Side-chain substitutions in a minibinder against an SRPBCC family protein

A methionine on one of the target's helices lay at the heart of the modelled site, among leucines and isoleucines, with arginines toward one end and a glycine-rich loop toward the other. The target was an SRPBCC family protein from a Chloroflexota bacterium, and the binder a helical design of 80 residues. All complexes and binding outcomes described here were computed, not measured.

Target sequence: MIGTVSRVELDIDTDIPPDRIRAALIDFTARRPSLWPGLNRKEYVVYQVGDTWAVVREGNGGPVWARERYDWSRPGNVTWTVEESGFCQPGSFVSVDLAPRDGGSRIHVTWERHPKGPLGAIMTTLIPLMRGAPVRRSMEAGLDRIRASTVDARGEDTKP

Starting binder sequence: MSEEEIRLLGRQVKIFIELFEEDEKNGRSSKKRKRQFMRVADLAIDLLEEVIETSDDEELHEAARKLIKKLREMKEKLRR

Modelled complex:
């Protein structure tokens, strides 16, 4: 039942500057679920937050969950790698590269999953069949929320 | 499977259908993509039927039945 690696790469252009996108991606406060529409507040658990890394759990109430290690030690990048999951193998990851572009950003997303079990095969195989559309739509929805709010206490640029 | 996972799968199936129909309209049909979707749909129906058999949650059953119906309708459409 373990399928082949499922992988897509996407480019997204936005008028949001890179530092605001990065700040939202590494916001592990209680506000995180309000910034990322696919994140279930009841399933969101923060285990540890370091200077350039964090370990969190994200899920949907059943076996589609992952404990992931986020890493932002590399300039212009946020990557999260699966440590344990109900639907994909450890080492599955998402990598987001952020580059400045005309006052906004060019975002390059690499999404790679190694499926686990039949549910993993279902959930990961559909993504390439749709040319990554759900990944693109999820990022775009998060960008819309960033634009509507700020990353910190109210997500305003008026702070630090 | 949770209700949110069923809804997620339903949204993805809707996106696939939209893209597949657009590709058909523009002459980009693919037998390989049809076969892969058929296999995914079969696995999904099996899992959703297990949800119905093992849960007492009526809202979950309704979501599962609705998605099973949609998957079966799409399989029938693609079998052409």
């Amino acid at each position: 039942m373990i399928g082949t690696v499922s992988r897509v790469e996407l480019d997204i252009d936005t008028d949001i500057p890179p530092d605001r996108i990065r700040a939202a991606l590494i916001d592990f406060t209680a506000r995180r679920p309000s910034l990322w529409p696919g994140l279930n507040r009841k399933e969101y658990v923060v285990y540890q937050v370091g200077d350039t890394w964090a370990v969190v759990r994200e899920g949907n109430g059943g076996p589609v969950w992952a404990r992931e290690r986020y890493d932002w030690s590399r300039p212009g990048n946020v990557t999260w790698t699966v440590e344990e999951s109900g639907f994909c193998q450890p080492g599955s990851f998402v990598s987001v590269d952020l580059a400045p572009r005309d006052g906004g950003s060019r975002i390059h997303v690499t999404w790679e999953r190694h499926p686990k079990g039949p549910l993993g095969a279902i959930m990961t195989t559909l993504i390439p069949l749709m040319r990554g559309a759900p990944v693109r739509r999820s990022m775009e929805a998060g960008l819309d929320r960033i634009r509507a709010s700020t990353v910190d206490a109210r997500g305003e640029d008026t702070k630090p | 499977m949770s209700e949110e996972e069923i809804r997620l799968l339903g949204r993805q199936v809707k996106i696939f259908i939209e893209l597949f129909e657009e590709d058909e309209k523009n002459g980009r049909s693919s037998k390989k993509r049809k076969r892969q979707f058929m296999r995914v749909a079969d696995l999904a129906i099996d899992l959703l039927e297990e949800v119905i058999e093992t849960s007492d949650d009526e809202e979950l059953h309704e979501a599962a039945r609705k998605l099973i119906k949609k998957l079966r309708e799409m399989k029938e459409k693609l079998r052409r």

In the starting model, binder helix 1 ran from the target's N60–V64 loop past that methionine, M130, to R137, while helix 2 covered target P118, L119, I122, T125, L126 and L129. Each variant was compared with its parent, the best design at that point.

(1) Q12S was predicted to be a severe setback. In the parent, Q12 of binder helix 1 lay against target M130, whereas the serine variant could not be placed on the target with confidence. Serine is also polar but much shorter, so it may have covered the methionine too poorly.

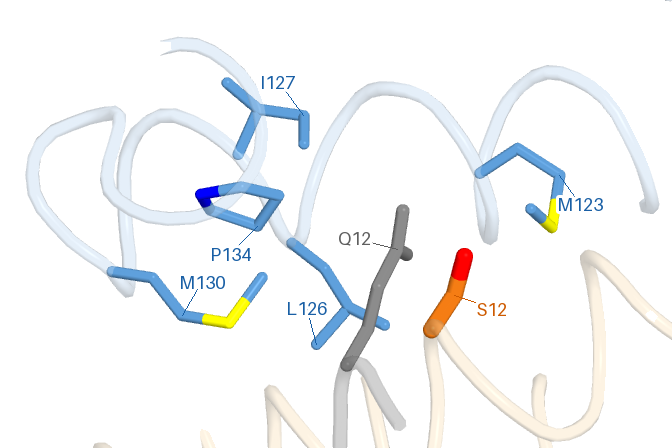
Close-up of Q12S overlaid on the parent's pose near target M123, L126 and M130, with the old side chain gray, the new one orange and target residues blue. The close-ups each come from a single predicted structure, whose polar contacts are dashed; the text goes by what most predictions agree on, which may be fewer bonds.

(2) L8I made for a much worse predicted binder. L8, a turn earlier on helix 1, had rested on target M123, and with isoleucine no reliable pose emerged. The two residues are equally large and nonpolar, but isoleucine branches next to the backbone, which may have spoiled the fit or strained the helix.

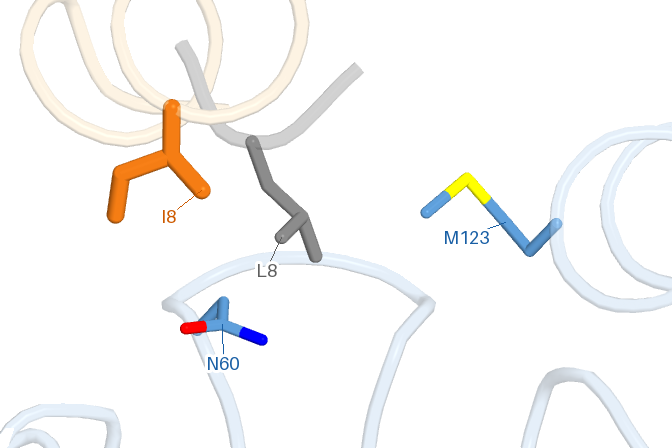
L8I overlaid on the parent's pose, with target N60 and M123.

(3) E5G was expected to lower affinity sharply. Binder E5, near the start of helix 1, had nestled against target N60, G62, P63 and V64 and hydrogen-bonded to the backbone of G62 and V64. Glycine has no side chain to do either, which probably explained why the variant's placement was uncertain.

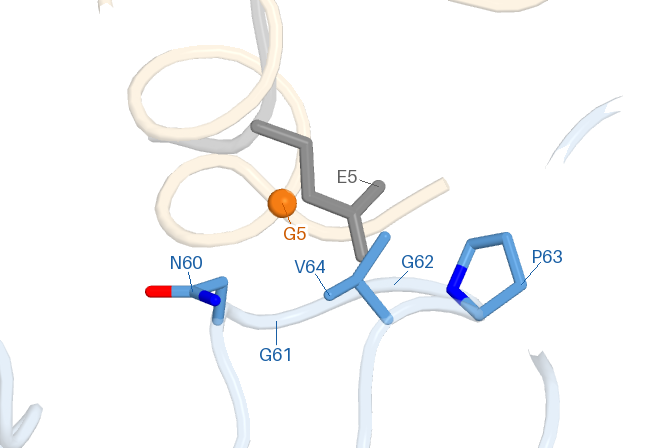
E5G overlaid on the parent's pose, with target residues N60 to V64.

(4) M74V was computed to bind more strongly than its parent. Neither methionine nor valine at this position in helix 3 made sustained contact with the target, so the contacts did not explain the gain. An effect on the binder's own packing was one possibility. The substitution was carried forward.

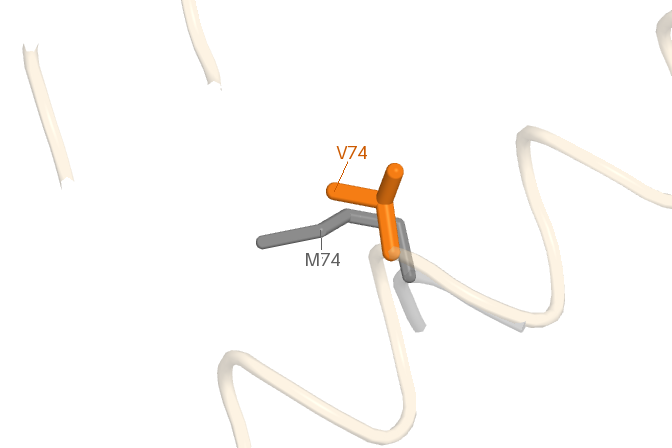
M74V, with no target residue close enough to be drawn.

(5) With E18Q, predicted binding fell steeply. E18 of binder helix 1 had formed a salt bridge with target R137 in the starting model, although it only grazed that residue in the current parent. The glutamine variant had no dependable pose. Since glutamine keeps the shape of glutamate but not its charge, attraction to the arginine probably mattered even at a distance.

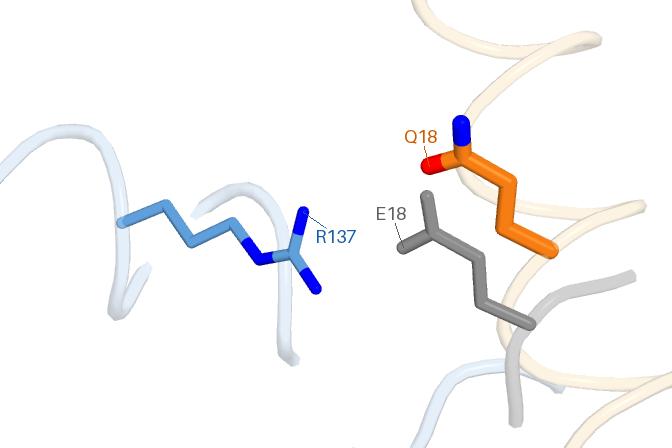
E18Q overlaid on the parent's pose, with target R137.

(6) Q36K was a predicted improvement. In helix 2, glutamine had touched target L129, whereas lysine lay across both T125 and L129, and the neighboring binder residue F37 also came into contact with L129. The long hydrocarbon stem of lysine may have covered this surface better while leaving its charge in solvent. The M74V/Q36K design became the parent.

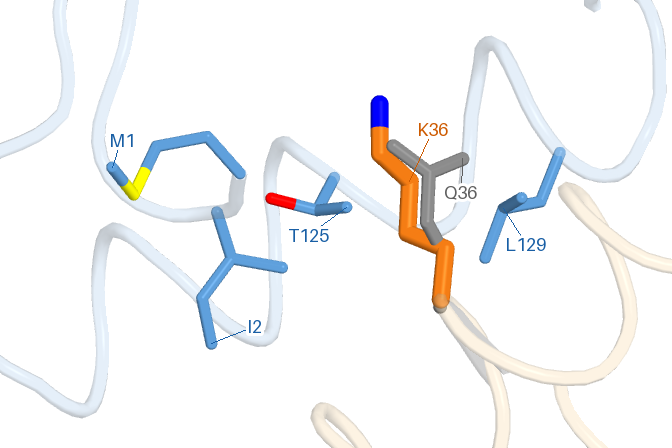
Q36K, with target M1, I2, T125 and L129.

(7) F16A made for an essentially unchanged binder in the prediction. The phenylalanine in helix 1 had spanned target L129 and M130, while alanine retained only M130. The ring thus appeared dispensable, perhaps because binder K36 and F37 also covered L129. With no gain, the substitution was not kept.

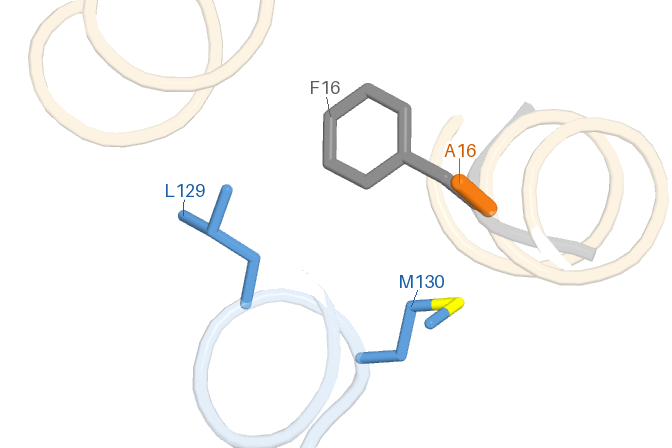
F16A, with target L129 and M130.

(8) Q12S, now made in the M74V/Q36K parent, was again expected to reduce affinity greatly. This time a pose was obtained, and serine still touched target M130, as glutamine had. Merely reaching the methionine was apparently not enough, and the longer amide may have fitted it more closely.

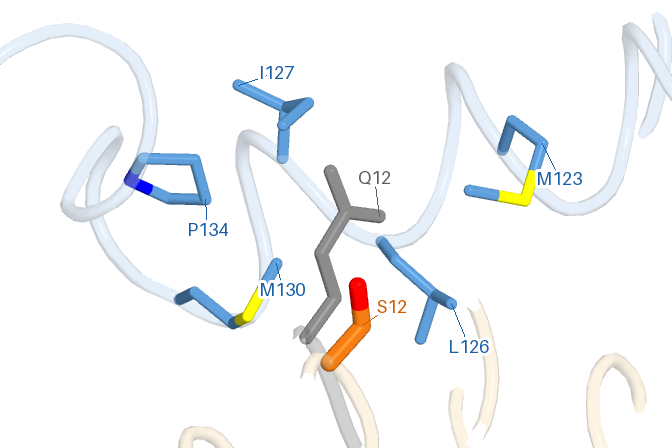
Q12S, with target M123, L126, I127, M130 and P134.

(9) E76R was computed to be about equivalent to the parent. Neither side chain at this helix 3 position engaged the target consistently. Elsewhere, binder R28 no longer sat near the like charge of target R131, but this brought no evident benefit, and the parent was retained.

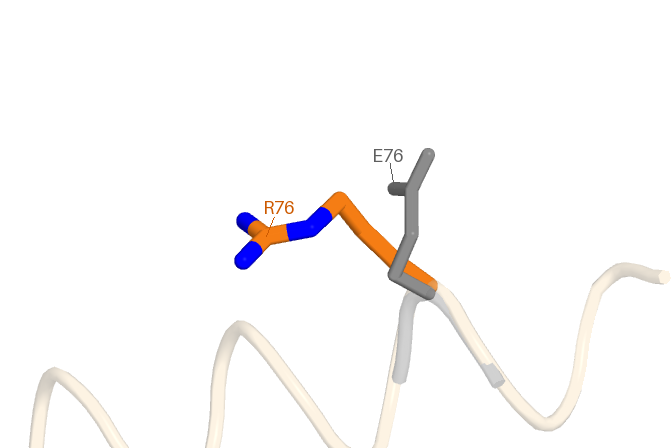
E76R, with no target residue close enough to be drawn.

(10) With E5I, modelled binding went down substantially. Isoleucine kept only P63 of the target loop and lost the hydrogen bonds to G62 and V64. Binder S2 and E4 also lost their hydrogen bonds to target N60 and N40, respectively, and binder M1 left target L119. New contacts, of binder E4 with G62 and binder Q12 with M123 and P134, did not compensate. As with glycine, the likely deficit was a group able to bond to the loop backbone.

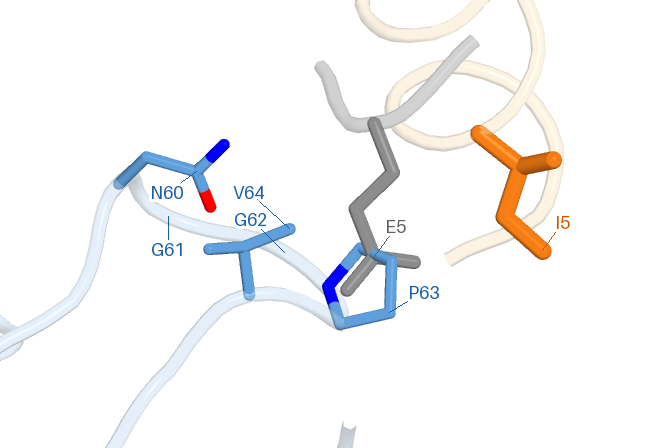
E5I, with target residues N60 to V64.

(11) Q12E was a large predicted setback. Glutamate preserved the contact with target M130 and added P134, but the binder's N-terminal M1, S2 and E4 lost their respective links to target L119, N60 and N40. A charge is costly to bury against nonpolar residues. Together with the serine results, this suggested that the position needed both length and neutrality.

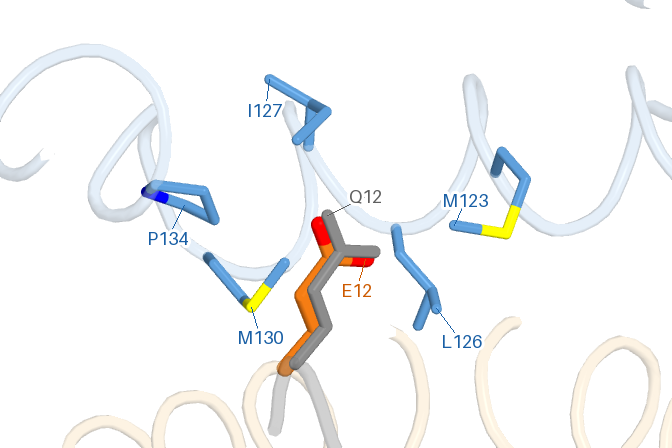
Q12E, with target M123, L126, I127, M130 and P134.

(12) E18A made for a far poorer predicted binder. In this parent, binder E18 formed a salt bridge with target R137, and its truncation left the complex without a credible pose. Alanine suits helices well, so the missing carboxylate was a likelier cause than damage to the fold.

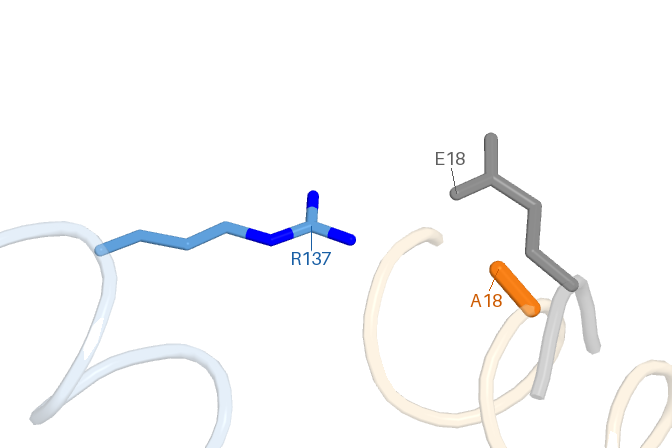
E18A overlaid on the parent's pose, with target R137.

(13) F37L was expected to cost much of the affinity. The phenylalanine in helix 2 had lain on target L126 and L129, but leucine reached only L129. The binder shifted on the target, and its M1, S2 and E4 again lost their links to L119, N60 and N40. The broad ring may have been needed to bridge both leucines and steady the orientation.

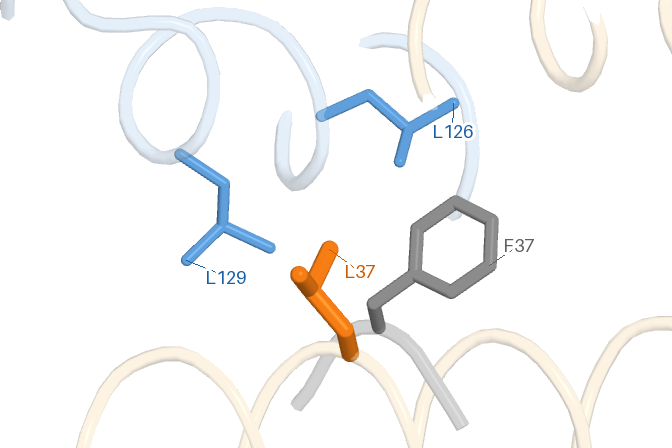
F37L, with target L126 and L129.

(14) R39Y was computed to be much weaker than the parent. R39 of helix 2 had only brushed the target's own M1 and I2, whereas tyrosine settled against I2. Meanwhile, binder K36 lost target T125, F37 lost L129, and the binder's M1 lost L119. The rigid ring may have gained its peripheral contact by easing helix 2 off the main surface.

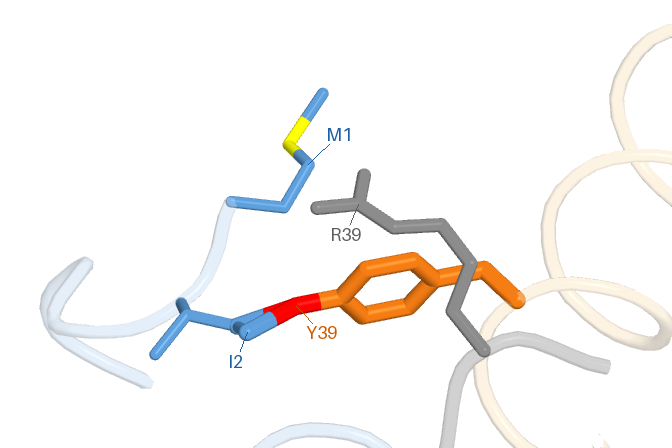
R39Y, with target M1 and I2.

(15) With E5M, predicted binding dropped markedly. Methionine touched target P63, L119 and M123, but gave up the rest of the loop, including the backbone hydrogen bonds. Binder S2 lost its bond to target N60, and E4 parted from both N40 and N60. As with isoleucine, nonpolar packing seemed unable to replace the polar anchoring by glutamate.

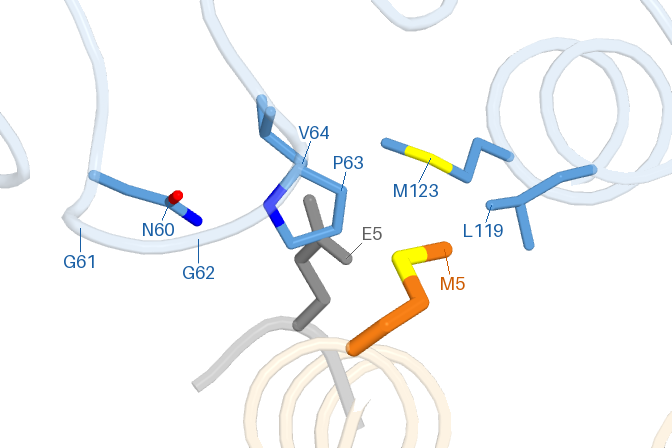
E5M, with target N60 to V64, L119 and M123.

(16) F16W was a major setback in the prediction. Where binder F16 had fitted against target L129 and M130, tryptophan yielded no trustworthy pose. Because alanine had been tolerated, the position appeared to have an upper limit on size, which the larger indole ring probably exceeded.

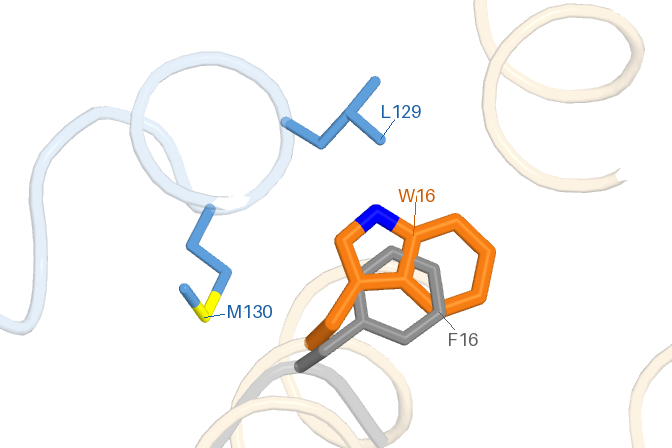
F16W overlaid on the parent's pose, with target L129 and M130.

(17) E18Y made for a much weaker modelled binder. Tyrosine could not reproduce the salt bridge from binder E18 to target R137, and the complex was again poorly defined. Aromatic rings can stack on arginine, but the similar results with glutamine, alanine and tyrosine pointed to negative charge as the requirement.

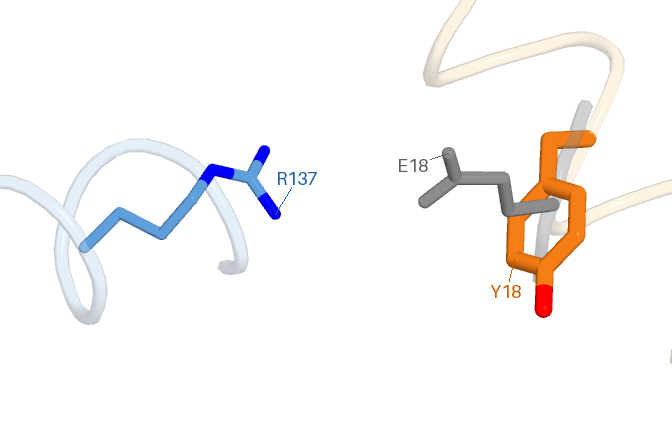
E18Y overlaid on the parent's pose, with target R137.

The best design overall was M74V/Q36K, which had a confidently modelled interface and was predicted to bind far better than the starting design.

Final binder sequence: MSEEEIRLLGRQVKIFIELFEEDEKNGRSSKKRKRKFMRVADLAIDLLEEVIETSDDEELHEAARKLIKKLREVKEKLRR

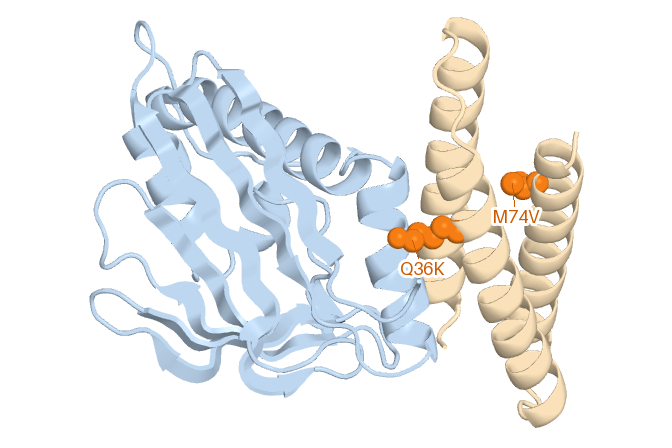
The final complex, with the target pale blue, the binder pale orange and the side chains that differ from the start as orange spheres.

Overall, the predictions favored a binder that covered the target's nonpolar helical surface and had a glutamate at each end of that patch: E5 to hydrogen-bond to the backbone of target G62 and V64, and E18 to pair with R137. Between them, they favored leucine at binder position 8 against M123, the long neutral amide of Q12 against M130, and phenylalanine at 37 across L126 and L129. Lysine was preferred to glutamine at 36, over T125 and L129, and valine to methionine at 74, away from the interface. Position 16 accepted alanine or phenylalanine, and position 76 either charge. Binder L9, I15, L19, V40, L43 and L47 supplied further nonpolar contact, and D23 paired with target R131, but these were not tested.

The models argued against removing either anchoring carboxylate, shortening or charging residue 12, and placing isoleucine at 8, tryptophan at 16, leucine at 37 or tyrosine at 39. Extra nonpolar contact was not favored where existing hydrogen bonds or packing were lost along with it.